The target was a carrier domain-containing protein from Actinomycetaceae: MGISIAEMLGYDLSDEQPEESSSESVSENSDADEVEAAVVSALLDESMVEAQDFRSDMSLVDDFDLDEIGLYAVIAAVEQDLKISLKDGDVAQLQTLEDLVALARETRS

The starting binder was a nanobody: QLQLVESGGGLVQAGGSMRLSCAASRNIAPYLFGWHRQAPGKQRELVAKIDLKRADYADSVKGRFTISRDNTKNTVYLQMNSLKVEDTAVYYCAASRILYGDEYWGQGTQVTVSS

Predicted starting complex, target first:
């Protein structure tokens, strides 16, 4: 799964919740499609990974090769596109692309 | 399930132009799209692809073909200019969901370029 943002920044978040991932479904919901597009667009702007190489289980830090600045740029772009605010504690626990999608989806609801 | 329906194919003289359309049944924003073609007796080849930000082209069509997408109409286009007889093929629209990789294909539309 790669390392979490908390691990990259040196935080210890021992009270993480293990089971919130709602795997994206092949959903007809246009809100879910909008969330996916916002996350993908932000990652395309901040990394060298091409769209055909994206996988939902890729690590934000390791697979997208994001440093701290790039990671916060991705977060900010998603927040602006979706008009949401992601809590710092939730952001600190992100590890994968799918974690970010799930967090953004949950925050919009 | 994403459904793709191509249109716009037909017969055209060499040097002419044609625009293909690929209408999708759902929001296309999270998808990478490609136009592929297959000439008789040849392998299917990627002609052009487009994601949210960039388009790329096969060398054989660069400068002559333009792929574009209109997310508000859930449609992807292939504008083909300066057509040559060697562009004669069945053209297929294909989509891949960027996060999950599931692929979807249209049934194809024939393009025939006469000399």
């Amino acid at each position: 799964m790669g390392i979490s943002i908390a691990e990259m920044l040196g935080y210890d978040l021992s009270d993480e919740q293990p089971e919130e991932s709602s795997s994206e479904s092949v959903s007809e919901n246009s809100d879910a499609d909008e969330v996916e597009a916002a996350v993908v667009s932000a990652l395309l702007d901040e990394s060298m990974v091409e769209a055909q190489d994206f996988r939902s289980d890729m690590s934000l830090v390791d697979d997208f090769d994001l440093d701290e600045i790039g990671l916060y740029a991705v977060i900010a772009a998603v927040e602006q596109d979706l008009k949401i605010s992601l809590k710092d504690g939730d952001v600190a626990q992100l590890q994968t692309l799918e974690d970010l999608v799930a967090l953004a989806r949950e925050t919009r609801s | 399930q994403l459904q793709l329906v191509e249109s716009g194919g037909g017969l055209v003289q060499a040097g002419g132009s044609m625009r293909l359309s690929c209408a999708a049944s759902r929001n296309i924003a999270p998808y990478l799209f490609g136009w592929h073609r297959q000439a008789p007796g040849k392998q299917r080849e990627l002609v052009a692809k487009i994601d949210l930000k960039r388009a790329d082209y096969a060398d054989s069509v660069k400068g002559r073909f333009t792929i574009s997408r209109d997310n508000t109409k859930n449609t992807v286009y292939l504008q083909m200019n300066s057509l040559k007889v060697e562009d004669t093929a069945v053209y297929y629209c294909a989509a891949s969901r960027i996060l999950y990789g599931d692929e979807y294909w249209g049934q194809g539309t024939q393009v025939t370029v006469s000399s």

The site was a largely helical surface where the target's acidic Asp33, Glu36 and Asp45 accompanied a hydrophobic patch of Val40, Leu44, Ala51, Phe54 and Leu97. All three nanobody CDR loops reached it. Residues were numbered sequentially along each chain, without an antibody scheme. Nothing here was measured: every structure and outcome was predicted. Each trial was compared with the parent sequence, the best design up to that point.

Trial 1 combined Lys53→Gln in CDR2 with Arg97→Lys in CDR3. Lys53 had touched target Ser41 and Leu44 and formed a salt bridge with Asp45, while Arg97 had paired with target Glu36. The variant came out far behind in the prediction and could not be placed reliably. Removing one charge and shortening the other's reach may have weakened both bridges.

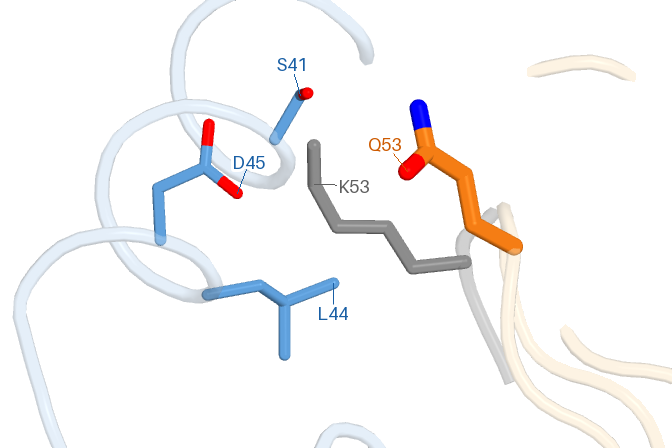
Lys53→Gln is shown with the old side chain gray, the new one orange, and target Ser41, Leu44 and Asp45 blue. These views use one predicted model apiece and draw its polar contacts as dashes; a bond that most other predictions lack is treated as absent in the text.

Trial 2 made Arg54→Asn, at a CDR2 position with no steady partner, and Arg97→Tyr, at the bridge to target Glu36. It ranked far worse. Tyrosine hydrogen-bonded to Glu36, but the binder shifted and CDR3 lost some hydrophobic packing. A neutral hydrogen bond was probably a poor replacement for a charge pair.

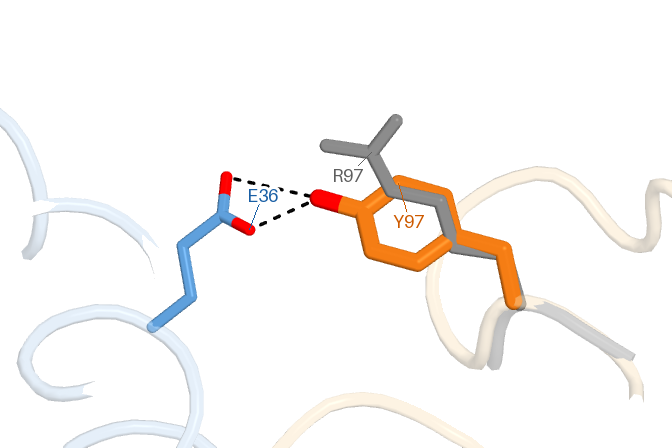
Arg97→Tyr is shown beside target Glu36.

Trial 3 paired Lys53→His, at the bridge to target Asp45, with Leu99→Gln in CDR3. Leu99 had rested against target Glu36, Val40 and Leu97, its backbone hydrogen-bonded to that of Ser56. The pair was predicted to be very damaging, and no dependable complex emerged. Mostly neutral histidine and polar glutamine plausibly mismatched an acid and a greasy patch, respectively.

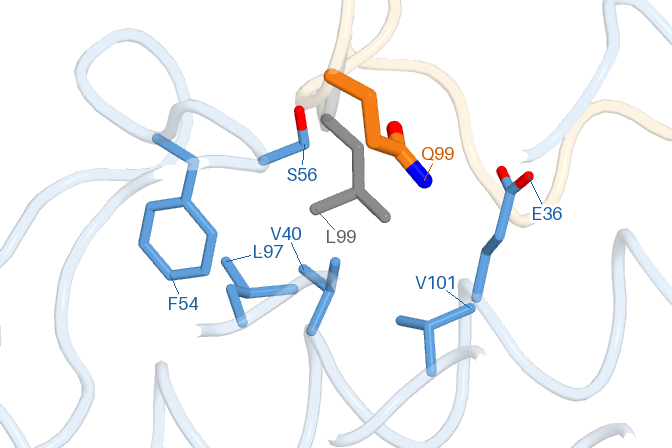
Leu99→Gln is shown with target Glu36, Val40, Ser56 and Leu97.

Trial 4 introduced Arg26→Asn, Asp51→Ser and Leu99→Ile. Arg26, in CDR1, had bridged to target Glu28 and Asp33, Asp51 had touched target Ala51, and Leu99 had covered target Val40. By the model, this variant was far less likely to bind. Its position was uncertain, leaving the lost CDR1 charge as only one possible cause.

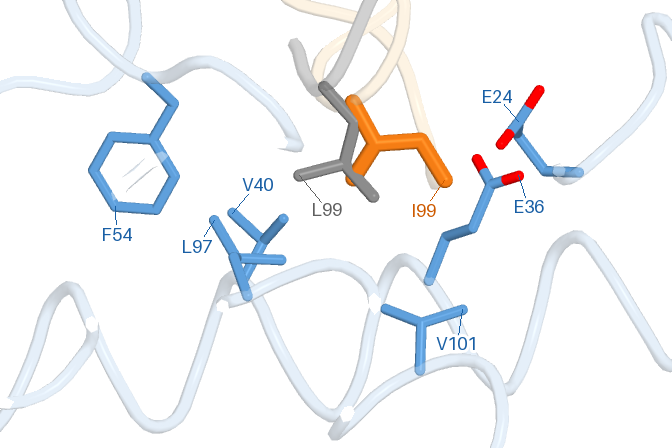
Leu99→Ile is shown with target Glu36, Val40, Phe54 and Leu97.

Trial 5 changed CDR3 neighbours, Leu99→Phe and Tyr100→Arg, both previously in contact with target Ser56. It fell far behind in the prediction. In a shifted pose, phenylalanine still reached the patch but lacked the backbone hydrogen bond, and arginine found no steady partner. The bulky ring may have displaced the loop.

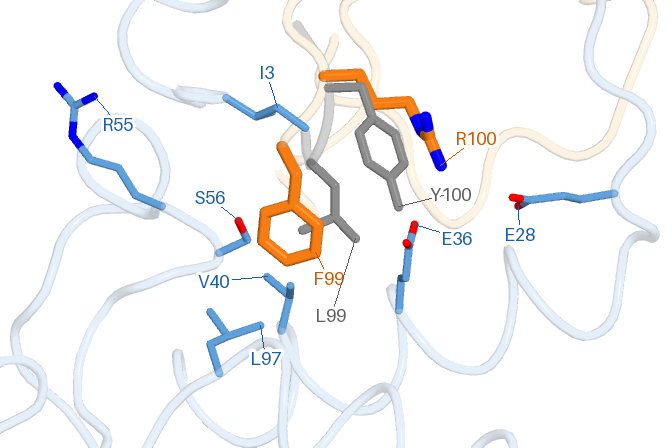
Leu99→Phe and Tyr100→Arg are shown with target Glu36, Val40, Arg55, Ser56 and Leu97.

Trial 6 made Leu32→Val and Ile98→Ala. Leu32, in CDR1, had leaned on target Gln52, and Ile98, in CDR3, on target Val40, Ala51 and Phe54. The substitutions were predicted to impair binding severely. The model settled on no clear arrangement, perhaps because smaller side chains buried too little surface.

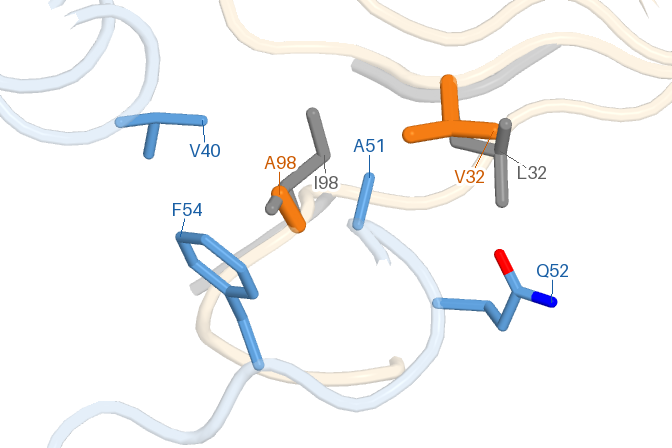
Ile98→Ala and Leu32→Val are shown with target Val40, Ala51, Gln52 and Phe54.

Trial 7 combined Pro30→Val, Arg97→Lys and Leu99→Ile, at residues that had met target Asp33, Glu36 and the hydrophobic patch, respectively. It ranked far worse, with no trustworthy pose. Losing proline's rigidity in CDR1 or arginine's reach could have contributed.

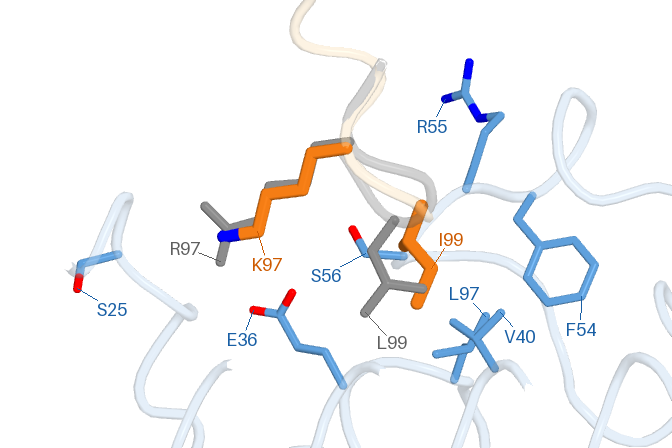
Leu99→Ile and Arg97→Lys are shown with target Glu36, Val40, Ser56 and Leu97.

Trial 8 paired Leu32→Ser, at the contact with target Gln52, with Leu99→Ile, on the hydrophobic patch. It came out far ahead in the prediction, and both substitutions entered the parent sequence. Ser32 only grazed target Ala51. Ile99 kept leucine's contacts, including the backbone bond, and added packing against target Ser56, while Tyr100 now reached target Glu36 and Glu98. Beta-branched isoleucine may have seated the loop better, although it had not rescued trials 4 and 7 and its effect could not be separated from serine's.

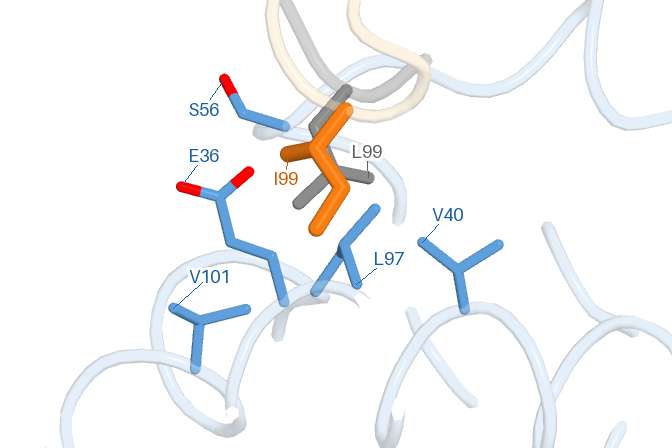
Leu99→Ile is shown with target Glu36, Val40, Ser56, Leu97 and Val101.

Trial 9 made Leu52→Asp and Lys53→Val in CDR2. Leu52 had lain against target Val40, Ser41 and Leu44, and Lys53 had bridged to target Asp45. The variant ranked worse. Aspartate merely brushed the helix, and valine made no steady contact. The likely costs were a lost salt bridge and a negative charge replacing hydrophobic packing.

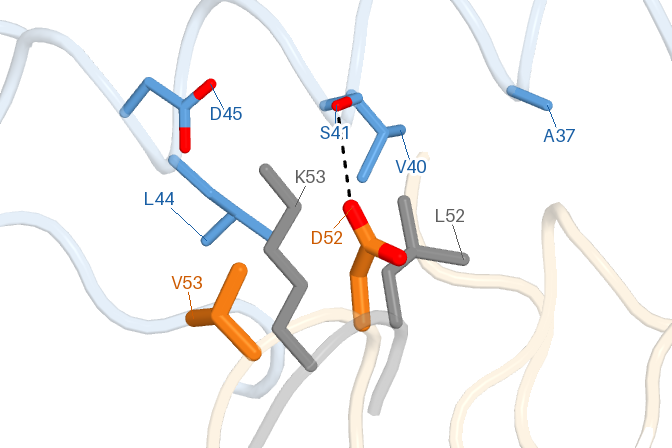
Leu52→Asp and Lys53→Val are shown with target Val40, Ser41, Leu44 and Asp45.

Trial 10 joined Leu52→Trp, against that same helix, to Glu103→Met, at a CDR3 position without a steady partner. The model judged binding far less likely and gave no reliable placement. Tryptophan may have been too large for the space.

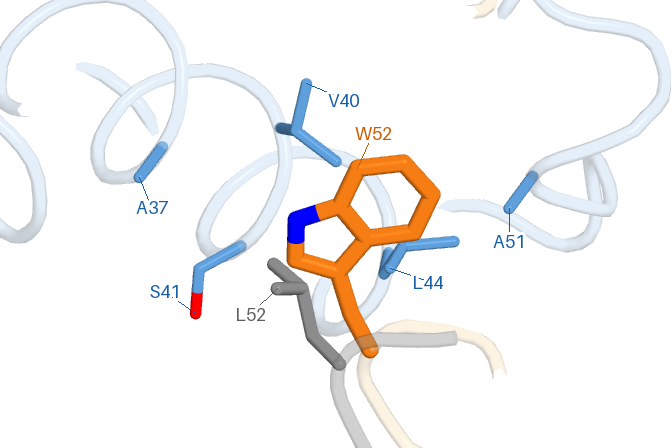
Leu52→Trp is shown with target Ala37, Val40, Ser41 and Leu44.

Trial 11 combined Ser32→Leu, where serine had skimmed target Ala51, with Arg97→Tyr, at the bridge to target Glu36. This was predicted to be highly damaging, and the complex was poorly defined. As in trial 2, the missing positive charge was the main suspect.

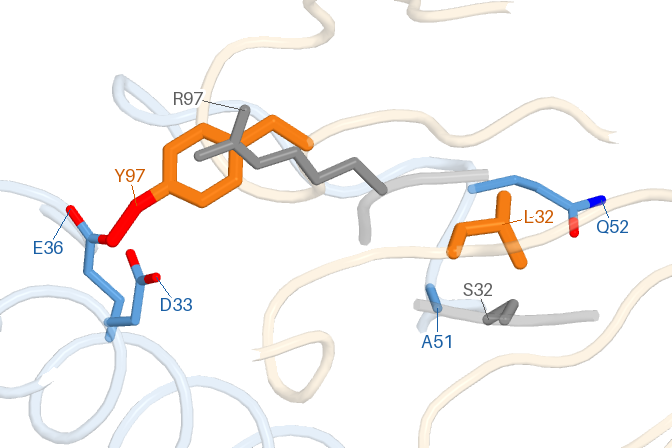
Arg97→Tyr and Ser32→Leu are shown with target Asp33, Glu36, Ala51 and Gln52.

Trial 12 introduced Ala29→Glu in CDR1 and Ser96→Arg in CDR3. Ala29 had just brushed target Ala37, and Ser96 had lacked a steady contact. The pair was predicted to be advantageous and was carried forward. The pose shifted, Glu29 settled against Ala37, and Arg96 hydrogen-bonded to the backbone of target Phe54. The longer side chains apparently spanned gaps, and either could have supplied the gain.

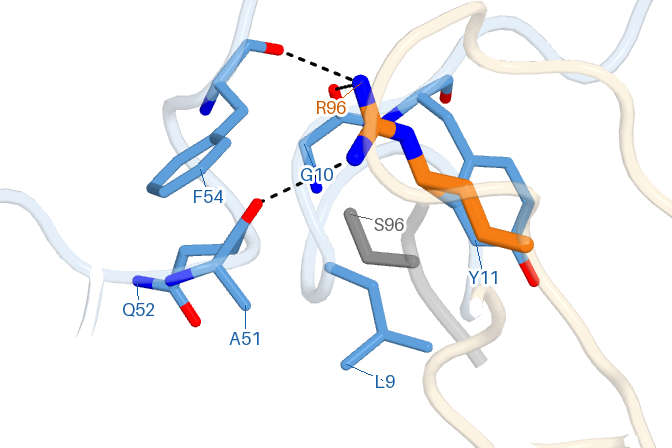
Ser96→Arg is shown with target Ala51, Gln52 and Phe54.

Trial 13 made Asn27→Tyr, Arg97→Ile and Gly101→Ser. Asn27 had touched target Asp33, Arg97 had paired with target Glu36, and Gly101 had no steady partner. The variant ranked far worse and lacked a credible pose. Isoleucine could not form the salt bridge, though the other substitutions may also have disturbed their loops.

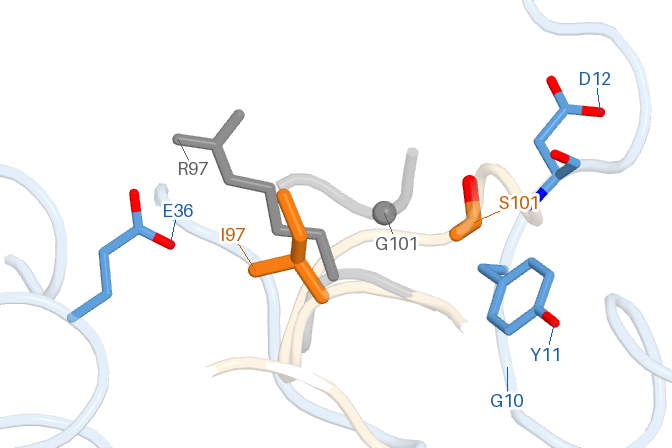
Arg97→Ile and Gly101→Ser are shown with target Gly10, Tyr11, Asp12 and Glu36.

Trial 14 combined Arg96→Thr, Ile98→Ala and Ile99→Leu. Arg96 had bonded to the backbone of target Phe54, and the isoleucines had covered the hydrophobic patch. The prediction put it far behind. The binder moved, Thr96 lost the hydrogen bond, and Ala98 no longer reached target Ala51. Leu99 slid from target Val40 toward Glu98 and Val101, while Tyr100 left target Glu36 and Ser56. This stretch of CDR3 seemed to depend on precise side-chain shape.

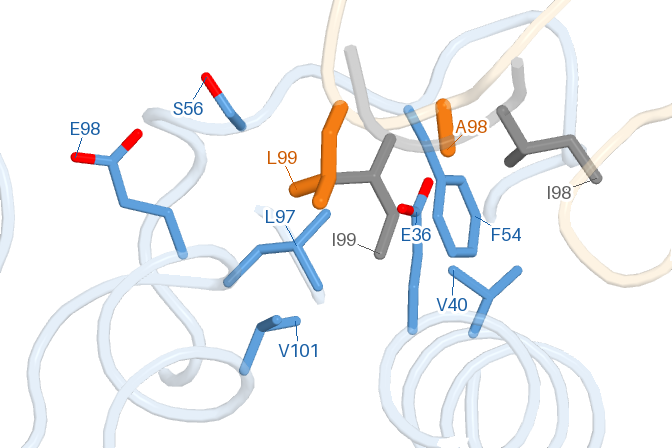
Ile99→Leu and Ile98→Ala are shown with target Val40, Phe54, Ser56, Leu97 and Val101.

Trial 15 introduced Ser32→Leu, Gly34→Lys and Glu103→His, at positions that then had no steady target contact. It ranked better and became the parent sequence. In a shifted pose, Leu32 met target Gln52 again, Lys34 grazed the same residue, and binder Asp51 reached target Leu44. His103 had no lasting partner, so contacts did not explain its role. A more positive binder may simply have suited this acidic target.

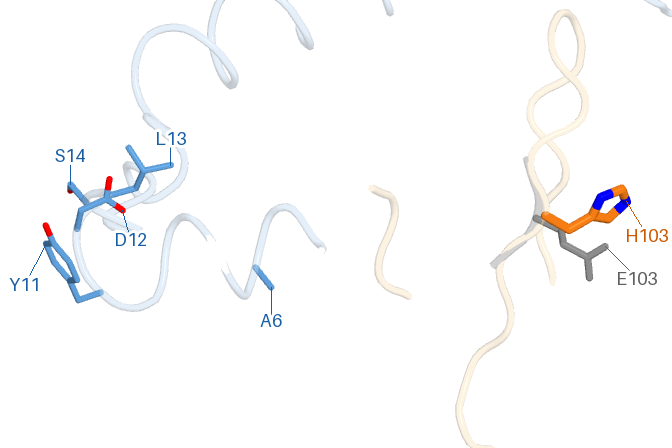
Glu103→His is shown with target Tyr11, Asp12, Leu13 and Ser14.

Trial 16 paired Arg26→Ala with Tyr100→His. Arg26 had touched target Asn29 and bridged to Asp33, and Tyr100 had rested on target Glu36 and Ser56. Binding was predicted to be greatly impaired. Alanine made no steady contact, and histidine only skimmed tyrosine's former partners. A new bridge from binder Arg97 to target Asp33 apparently did not compensate.

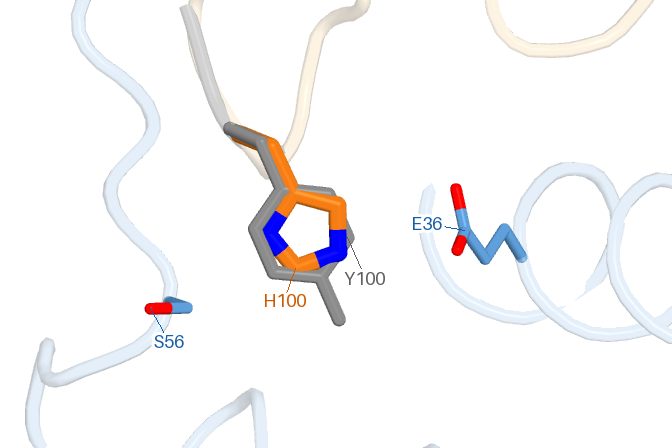
Tyr100→His is shown with target Glu36 and Ser56.

The best design therefore came from trial 15 and ranked far better than the start. It carried Ala29→Glu, Gly34→Lys, Ser96→Arg, Leu99→Ile and Glu103→His, with position 32 back at leucine.

Its sequence was: QLQLVESGGGLVQAGGSMRLSCAASRNIEPYLFKWHRQAPGKQRELVAKIDLKRADYADSVKGRFTISRDNTKNTVYLQMNSLKVEDTAVYYCAARRIIYGDHYWGQGTQVTVSS

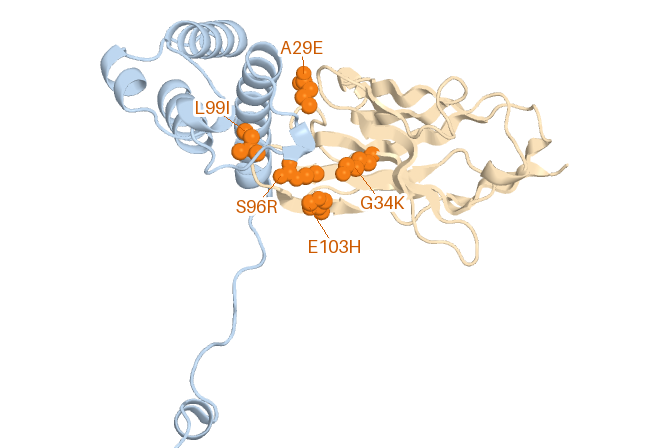
The whole final complex is shown with the target pale blue, the binder pale orange, and side chains that differ from the start as orange spheres.

What did this target want? Substitutions always came in groups, so preferences at single positions remained inferences. The predictions favored a binder centered on CDR3, with Arg96 reaching the target backbone, Arg97 pairing with target Glu36, isoleucines at 98 and 99 covering the hydrophobic patch, and Tyr100 alongside. Position 99 also supplied a backbone hydrogen bond to target Ser56. On the flanks, they favored positive Arg26 and Lys53 opposite target Asp33 and Asp45, and a medium-sized hydrophobic residue at binder position 52. They disfavored designs that removed those positive charges, replaced Arg97 even with lysine, shrank Ile98, put a polar or aromatic side chain at 99, or made 52 acidic or bulky.